Biochemist: The target is a DUF2087 domain-containing protein from Vagococcus hydrophili, possibly just one domain of it, and the binder is an antibody Fv.

Target sequence: MDEIKKKYFKDNRLTVIPKKEKNKLEVFSYCASFFEEDKEYSEVEINEVIMAFYDDYSIIRRYLVDYHFLERDKYGKVYKKTAKSS

Starting heavy and light chains: VH: EVQLVESGGGVVQPGGSLRLSCAASGFTLSKSSIHWVRQAPGKGLEWVSVIQPAPGITYYADSVKGRFSISRDDSKNSLYLQMNSLRTEDTALYYCAKLRTGKGKRWADTPRGRPVWGQGTTVTVSS VL: QSVLTQPPSASGTPGQRVTISCSGSSSNIGRYDVNWYQQLPGTAPKLLIYSNSNRPSGVPDRFSGSKSGTSASLAISGLQSEDEADYYCAARGMNFQEVFGGGTKLTVL

Backbone model:
């Protein structure tokens, strides 16, 4: 966490999206920590969480869904953090 | 069981400082937005501050901005409110709370998804 | 300093229906869901209604909520003496803030 924060964040804002898949996974795993567990979000609320750390929220939202850190319903109305296996 | 327990309240003079604590059990504080909400004697609820999930972006009511600082110690699963330059209008019962925000029914009735309020800790600012 | 506006008091007799209004703006109720809290004397607030109109388990069905535009309403039908309490509407505001109404003191006559 501290290494990802040092390398890719400045003042709690993401500065760059990595090109390598391994590094993307690490960065987006850290981005997922900005979201509460056991909470359903509207898309507006998801965008607002992301805007706190990155201006182009739609690309981050797409990555978080595609990489299975967030889940959404078929209409994009409700989002939640993906449950971790225990 | 999910619990929040506040402490650190007391009597101080105007201009003084006080640090409130909030200990959590039954859930991990750093995975939730946690709020301070206060209630002056005989008055309504007033939102004070929030700390977001890690890394913990913070927001404050205009009435306390620049004087109060919310923080979290993950190793102790505890939340703090540092209150500086206290005024008589800061006199209140201070609650630490995990509030019901967002939408949907999925976790509304679960132990970890329900809102959680502590019992509150009293701050009296009086000359 | 309440962001949401509620009447300061309401009253009714047992068995009656009472409504409590909550008025906000496009930056809170117009954008986010409304919750309602009941506060009995000397206790922390208790969630009564969430997501505009849903009841948590343990809350009687005589409590109902609704939202229209930038306003919300709590209705209590079949009023009972134990309903005497303070009632607050709440919603998310901008910048992850929570906003509360000023509270309504309900008296059961």
């Amino acid at each position: 966490m501290d290494e990802i924060k040092k390398k890719y964040f400045k003042d709690n804002r993401l500065t760059v999206i990595p090109k390598k898949e391994k590094n993307k996974l690490e960065v987006f795993s850290y981005c997922a920590s900005f979201f509460e567990e056991d909470k359903e979000y509207s898309e507006v609320e998801i965008n607002e969480v992301i805007m706190a750390f990155y201006d182009d929220y739609s690309i981050i939202r797409r990555y978080l869904v595609d990489y299975h850190f967030l889940e959404r319903d078929k209409y994009g109305k409700v989002y939640k953090k993906t449950a971790k296996s225990s | 069981e999910v619990q929040l327990v506040e402490s650190g309240g007391g009597v101080v003079q105007p201009g003084g400082s006080l640090r409130l604590s909030c200990a959590a059990s039954g859930f991990t504080l750093s995975k939730s937005s946690i709020h301070w909400v206060r209630q002056a004697p005989g008055k309504g609820l007033e939102w004070v501050s929030v700390i977001q999930p890690a890394p913990g972006i913070t927001y404050y009511a205009d009435s306390v901005k620049g004087r109060f600082s919310i923080s979290r110690d993950d190793s102790k699963n505890s939340l703090y409110l540092q209150m500086n330059s206290l005024r008589t209008e800061d006199t209140a019962l201070y609650y630490c709370a995990k509030l019901r925000t967002g939408k949907g029914k999925r976790w509304a009735d679960t132990p970890r998804g329900r809102p959680v309020w502590g019992q509150g800790t009293t701050v009296t600012v009086s000359s | 300093q309440s962001v949401l506006t509620q009447p300061p008091s309401a009253s009714g007799t047992p068995g009656q229906r009472v409504t409590i209004s909550c008025s906000g703006s496009s930056s809170n109720i117009g954008r986010y869901d409304v919750n309602w809290y009941q506060q009995l004397p000397g206790t922390a607030p208790k969630l009564l209604i969430y997501s505009n109109s849903n009841r948590p388990s343990g809350v009687p069905d005589r409590f109902s909520g609704s939202k229209s535009g930038t306003s919300a309403s709590l209705a209590i039908s079949g009023l009972q003496s134990e309903d005497e309490a303070d009632y607050y509407c709440a919603a998310r505001g901008m910048n992850f803030q929570e906003v509360f109404g000023g509270g309504t003191k309900l008296t059961v006559l």

What does the site look like?

Structural biologist: It centers on an acidic target loop running from Phe35 to Ser42, flanked by helical residues such as Phe34, Glu45 and Glu48. Numbering is sequential along each chain, with no antibody scheme. All the structures and binding changes here come from computation, not measurement.

Biochemist: Is the binder improved by mutating heavy proline 53 to glycine, in CDR-H2?

Structural biologist: It appears not; predicted binding worsens sharply. Pro53 rests against target Phe34, Phe35 and Glu36, whereas the glycine design cannot be placed on the target with confidence. The ring probably supplies both a fitted surface and a stiff backbone. The starting design remains the incumbent.

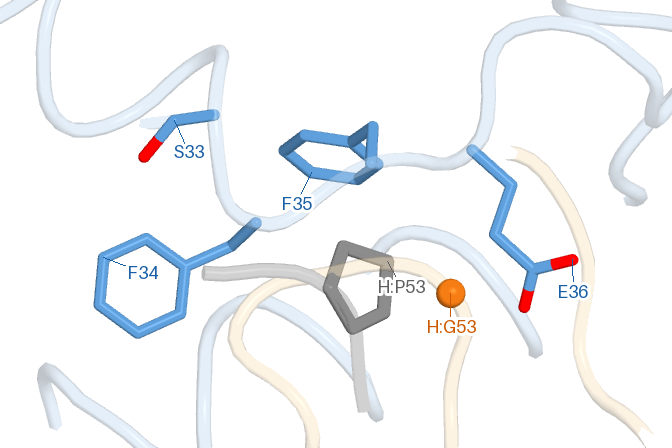
Heavy proline 53 to glycine near target Phe34, Phe35 and Glu36, with the old side chain gray, the new one orange and target residues blue. Dashes in these pictures mark polar contacts in a single prediction; the text counts only contacts that most of the models share.

Biochemist: With heavy threonine 101 to leucine, in CDR-H3, would the complex be more or less stable?

Structural biologist: Far less stable, by prediction. Thr101 hydrogen-bonds to target Lys39, while leucine has no hydroxyl and finds no lasting partner. Nearby contacts rearrange too: heavy Lys103 loses its backbone bond with target Glu40, and heavy Arg106 leaves Glu40 and Lys80. The small polar residue may help seat the loop.

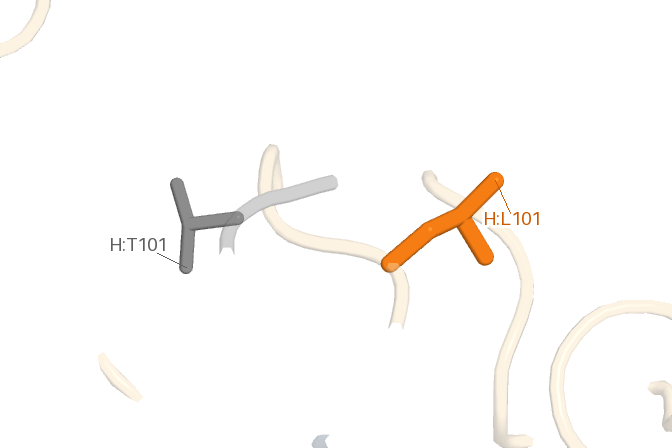
Heavy threonine 101 to leucine, with the old binder laid onto the new pose and no target residue close enough to draw.

Biochemist: Does light arginine 31 to histidine, in CDR-L1, leave affinity intact?

Structural biologist: No, predicted affinity drops steeply. Arg31 forms a salt bridge with target Glu48. Histidine is shorter and mostly uncharged, and it keeps no consistent contact, so reach and positive charge both seem to matter.

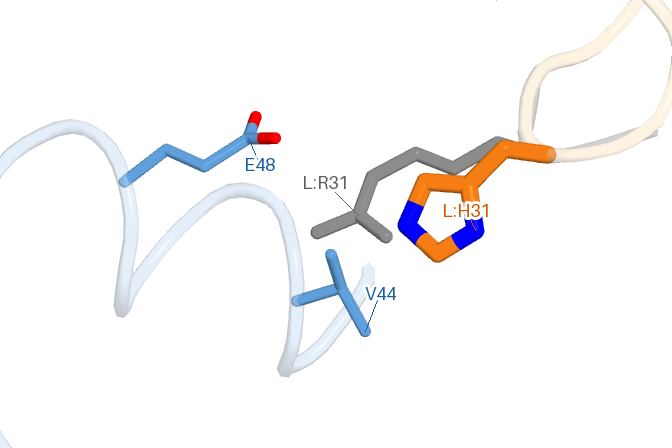
Light arginine 31 to histidine, with target Val44 and Glu48.

Biochemist: Should heavy isoleucine 57 to valine, in CDR-H2, bind worse than the incumbent?

Structural biologist: No, it should bind about the same. The shorter valine no longer leans on target Phe34, and heavy Ala54 loses its backbone hydrogen bond to target Ser33. Apparently neither contact contributes much. With nothing gained, isoleucine stays.

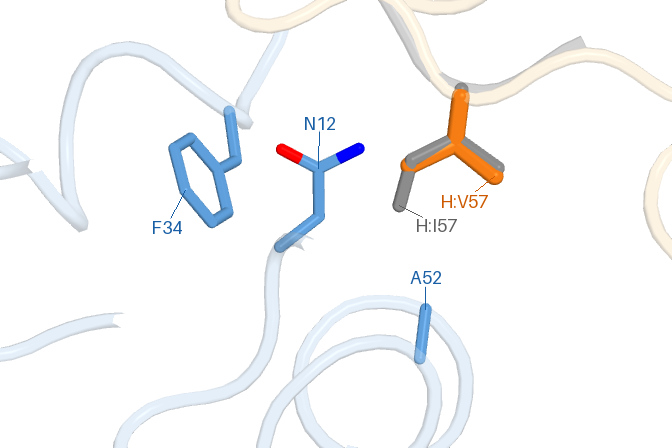
Heavy isoleucine 57 to valine, with target Asn12, Phe34 and Ala52.

Biochemist: Does heavy serine 32 to arginine, in CDR-H1, improve the binder?

Structural biologist: It appears so; predicted binding strengthens. Serine only grazes target Glu36, but arginine reaches Glu37 and Asp38 and forms salt bridges with them. A long, positive side chain plausibly suits this run of acids. Next door, heavy Ser33 also settles against target Glu36. This design becomes the incumbent.

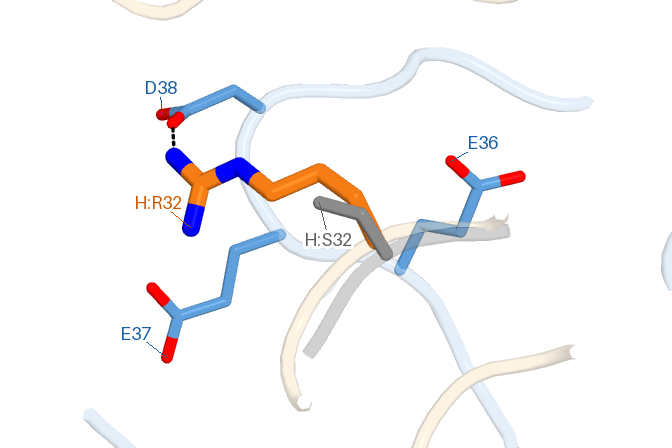
Heavy serine 32 to arginine, with target Glu36, Glu37 and Asp38.

Biochemist: If heavy serine 33 to alanine goes in beside it, is the complex more or less stable?

Structural biologist: More stable, in the prediction. Alanine gives up the side-chain hydrogen bond to target Glu36 but keeps the backbone bond and the packing, and heavy Ile57 gains contact with target Ala52. The hydroxyl's bond may not repay the cost of shedding water. The incumbent now carries heavy Arg32 and Ala33.

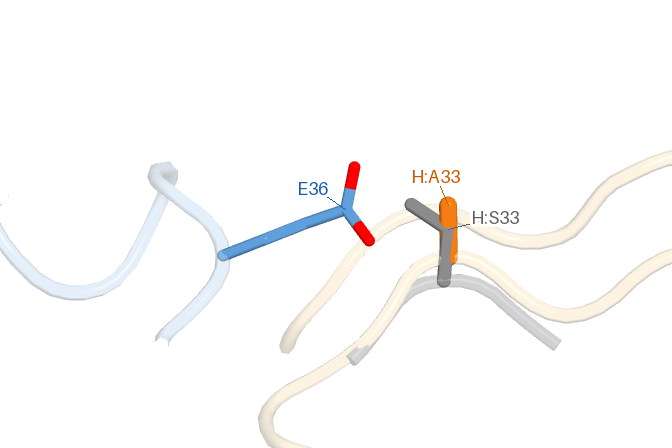
Heavy serine 33 to alanine, with target Glu36.

Biochemist: Is affinity intact after heavy lysine 103 to glutamate, in CDR-H3?

Structural biologist: No, computed affinity drops. Lys103 pairs backbone to backbone with target Glu40 and lies against Ser42; glutamate merely brushes Glu40. Heavy Arg32 also loses its bridge to target Glu37, and heavy Trp107 its hydrogen bond to Asp38. Repulsion from the acidic surface may contribute.

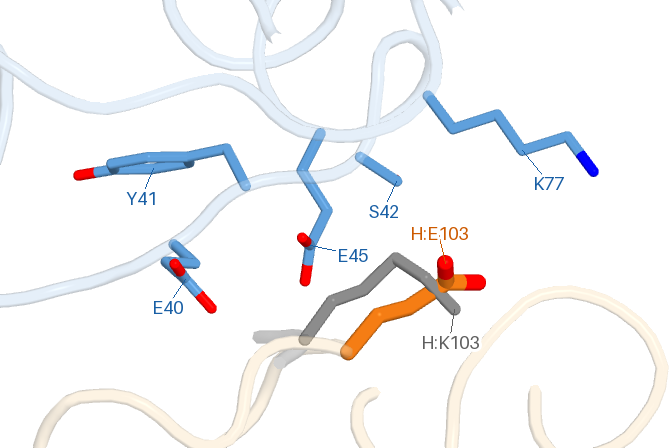
Heavy lysine 103 to glutamate, with target Glu40, Tyr41, Ser42 and Glu45.

Biochemist: Would you expect light tyrosine 32 to asparagine, in CDR-L1, to bind worse than the incumbent?

Structural biologist: Yes, it should be far worse. Tyrosine lies against target Glu45 and Glu48 and hydrogen-bonds to Glu48, while asparagine hardly reaches Glu45. Heavy-chain bonds to the target loop shift as well, and new salt bridges elsewhere do not compensate. Polarity without the ring's size seems insufficient.

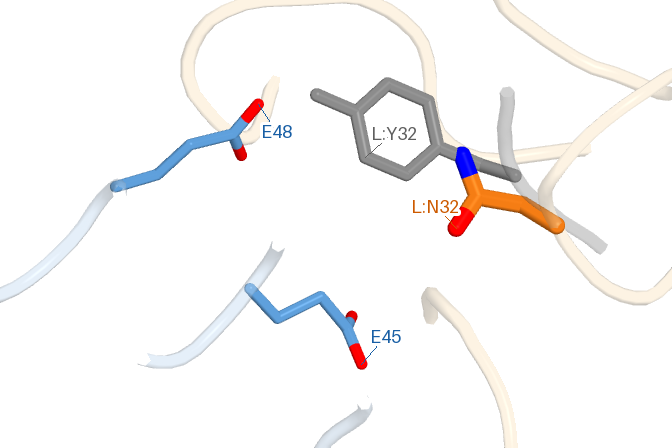
Light tyrosine 32 to asparagine, with target Glu45 and Glu48.

Biochemist: Is the binder improved by heavy lysine 103 to arginine?

Structural biologist: It appears not; predicted binding worsens. Arginine retains the charge, the backbone bond with target Glu40 and the contact with Ser42, and it also touches Tyr41. Those contacts don't explain the loss. Since glutamate and arginine both fall short, positive charge alone is apparently not enough, and lysine stays.

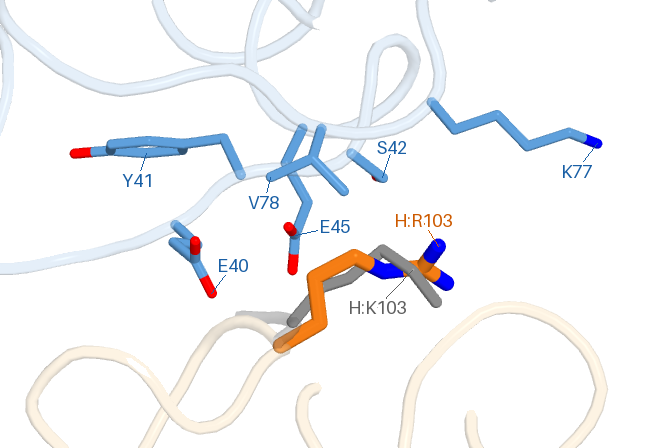
Heavy lysine 103 to arginine, with target Glu40, Tyr41, Ser42 and Glu45.

Biochemist: Would light phenylalanine 96 to tyrosine, in CDR-L3, make the complex more or less stable?

Structural biologist: Less stable, as modelled. Phenylalanine packs against target Glu48 and Val49. Tyrosine trades that for hydrogen bonding to their backbone, and heavy Ile57 loses touch with target Ala52. This spot seems to prefer nonpolar packing to an added hydroxyl.

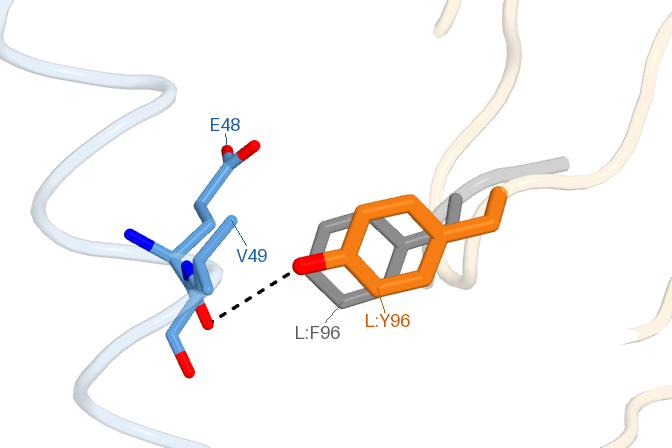
Light phenylalanine 96 to tyrosine, with target Glu48 and Val49.

Biochemist: Does heavy proline 53 to phenylalanine preserve affinity?

Structural biologist: No, predicted affinity falls a long way. Phenylalanine still covers target Phe34, Phe35 and Glu36, but heavy Lys31 loses its salt bridge, backbone bond and packing with target Glu37. The larger ring may push CDR-H1 away. Taken with the glycine result, this suggests that proline's compact, rigid shape is what fits.

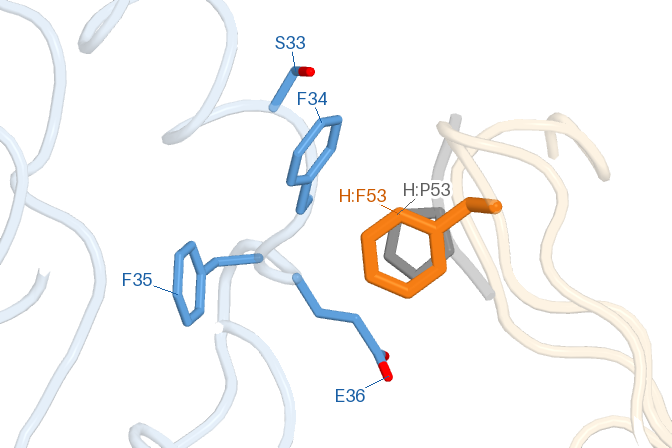
Heavy proline 53 to phenylalanine, with target Phe34, Phe35 and Glu36.

Biochemist: Should heavy alanine 54 to tyrosine, in CDR-H2, bind worse than the incumbent?

Structural biologist: No, it is expected to bind about as well. Alanine's backbone hydrogen bond to target Ser33 gives way to tyrosine packing against Asn12 and Phe34. There is room for a ring, but the exchange looks even, so alanine is kept.

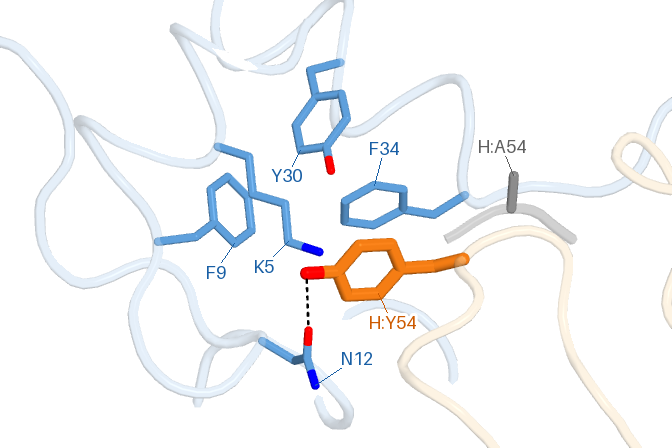
Heavy alanine 54 to tyrosine, with target Phe9, Asn12, Tyr30 and Phe34.

Biochemist: Does the binder benefit from heavy arginine 32 to threonine?

Structural biologist: It appears not; computed binding weakens. Threonine hydrogen-bonds to target Glu36 but gives up the salt bridges to Glu37 and Asp38. Heavy Arg112 takes over a bridge to Asp38, which apparently cannot make up the difference.

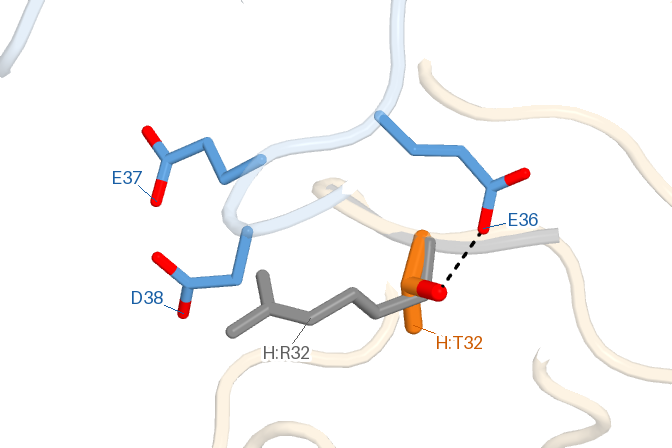
Heavy arginine 32 to threonine, with target Glu36, Glu37 and Asp38.

Biochemist: With heavy glycine 113 to alanine, in CDR-H3, is the complex more or less stable?

Structural biologist: About equally stable, by prediction. Glycine only skims target Asp38, and alanine has no regular contact. Heavy Thr101 loses its hydrogen bond to target Lys39, but it bonds to the backbone of Asp38 and replaces heavy Lys103 in pairing with Glu40. The losses and gains seem to balance, and the incumbent stands.

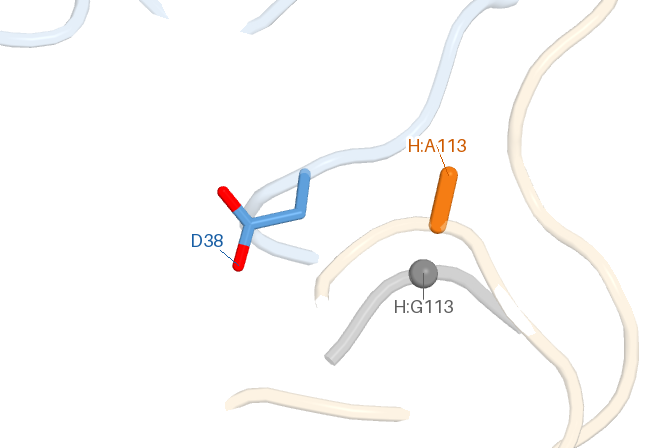
Heavy glycine 113 to alanine, with target Asp38.

Biochemist: Does heavy arginine 32 to asparagine leave affinity intact?

Structural biologist: No, predicted affinity drops. Asparagine makes only glancing contact with target Glu36 and Glu37, and heavy Arg112 again bridges to Asp38 without restoring the loss. Serine, threonine and asparagine all trail arginine here, which points to its length and charge.

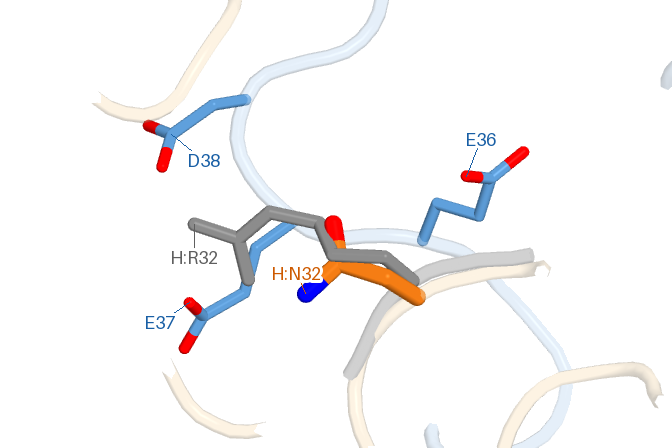
Heavy arginine 32 to asparagine, with target Glu36, Glu37 and Asp38.

Biochemist: Should heavy arginine 106 to lysine, in CDR-H3, fare worse than the incumbent?

Structural biologist: No, predicted binding is about the same. Both residues rest on target Glu40 and sit near the like charge of Lys80. Lysine adds a backbone hydrogen bond to Glu40 but no longer packs against Lys80, and heavy Ile57 slips off target Ala52. Either basic residue seems acceptable, and arginine stays.

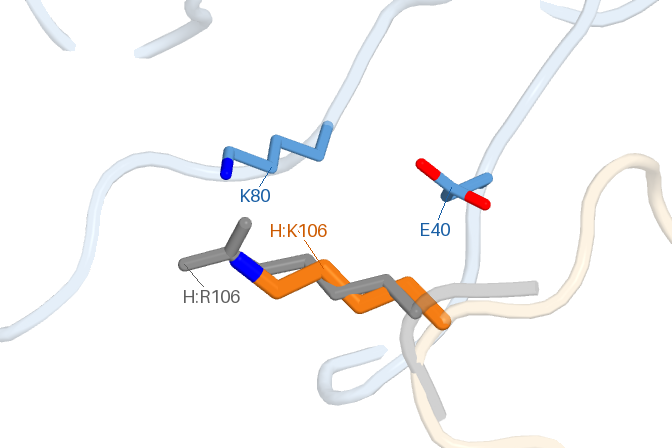
Heavy arginine 106 to lysine, with target Glu40 and Lys80.

Biochemist: Is the binder improved by heavy isoleucine 57 to phenylalanine?

Structural biologist: It appears so; modelled binding is stronger. Phenylalanine keeps the contacts with target Phe34 and Ala52 and extends to Asn12, which heavy Pro55 now touches too. Heavy Ala54 again loses its backbone bond to target Ser33. A broad ring probably covers this patch better than isoleucine or valine can. This design is the new incumbent.

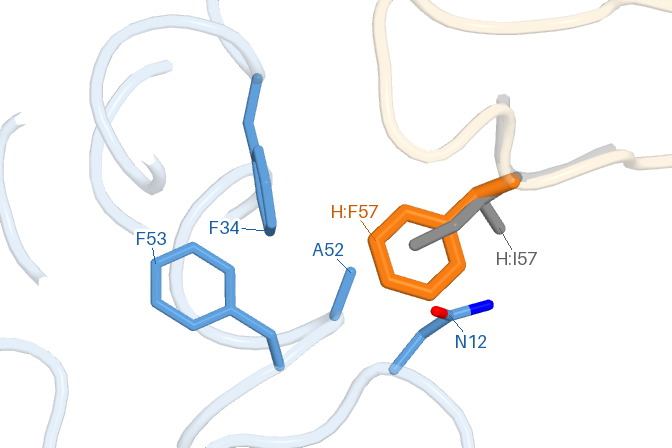
Heavy isoleucine 57 to phenylalanine, with target Asn12, Phe34, Ala52 and Phe53.

Biochemist: Would heavy glycine 113 to aspartate make the complex more or less stable?

Structural biologist: Less stable, the prediction says. Aspartate finds no steady partner, heavy Thr101 loses its hydrogen bond to target Lys39, and heavy Arg32 swaps its salt bridge with Glu37 for a bond to that residue's backbone. Since alanine is tolerated, the likely trouble is negative charge near target Asp38.

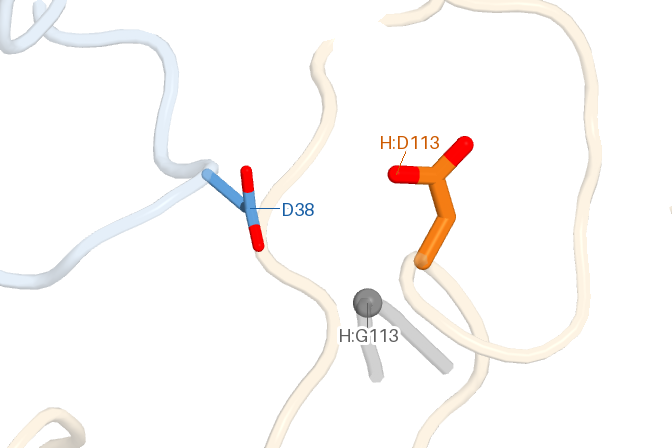
Heavy glycine 113 to aspartate, with target Asp38.

Biochemist: Which design comes out best overall?

Structural biologist: The one with heavy serine 32 to arginine, serine 33 to alanine and isoleucine 57 to phenylalanine, and an unchanged light chain. It is predicted to bind far better than the start, with a confidently modelled interface.

Final heavy and light chains: VH: EVQLVESGGGVVQPGGSLRLSCAASGFTLSKRAIHWVRQAPGKGLEWVSVIQPAPGFTYYADSVKGRFSISRDDSKNSLYLQMNSLRTEDTALYYCAKLRTGKGKRWADTPRGRPVWGQGTTVTVSS VL: QSVLTQPPSASGTPGQRVTISCSGSSSNIGRYDVNWYQQLPGTAPKLLIYSNSNRPSGVPDRFSGSKSGTSASLAISGLQSEDEADYYCAARGMNFQEVFGGGTKLTVL

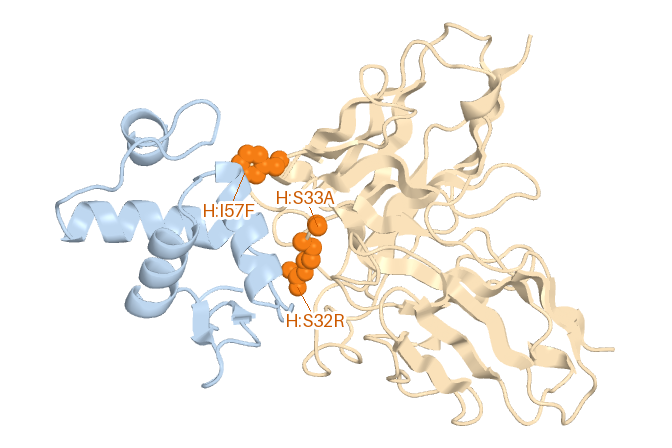
The whole final complex, with the target pale blue, the binder pale orange and side chains that differ from the start as orange spheres.

Biochemist: So what does this target want from a binder?

Structural biologist: The predictions favor long, positive side chains facing its acids: heavy Arg32 at target Glu37 and Asp38, and light Arg31 at Glu48. Along the target loop they favor small Ala33, polar Thr101 and lysine at 103, all in the heavy chain. Around target Phe34 they favor rigid heavy Pro53 and aromatic heavy Phe57, and on the helix bearing Glu48, light Tyr32 and nonpolar light Phe96. Heavy Lys31, heavy Trp107 and light Arg92 also make contact, though no mutation tests them, while heavy 54 and 106 show some tolerance.

The predictions argue against acids at heavy 103 or 113, arginine at heavy 103, glycine or a bulky ring at heavy 53, and leucine at heavy 101. They also disfavor a hydroxyl at heavy 33 or light 96, and shorter side chains at heavy 32, light 31 or light 32.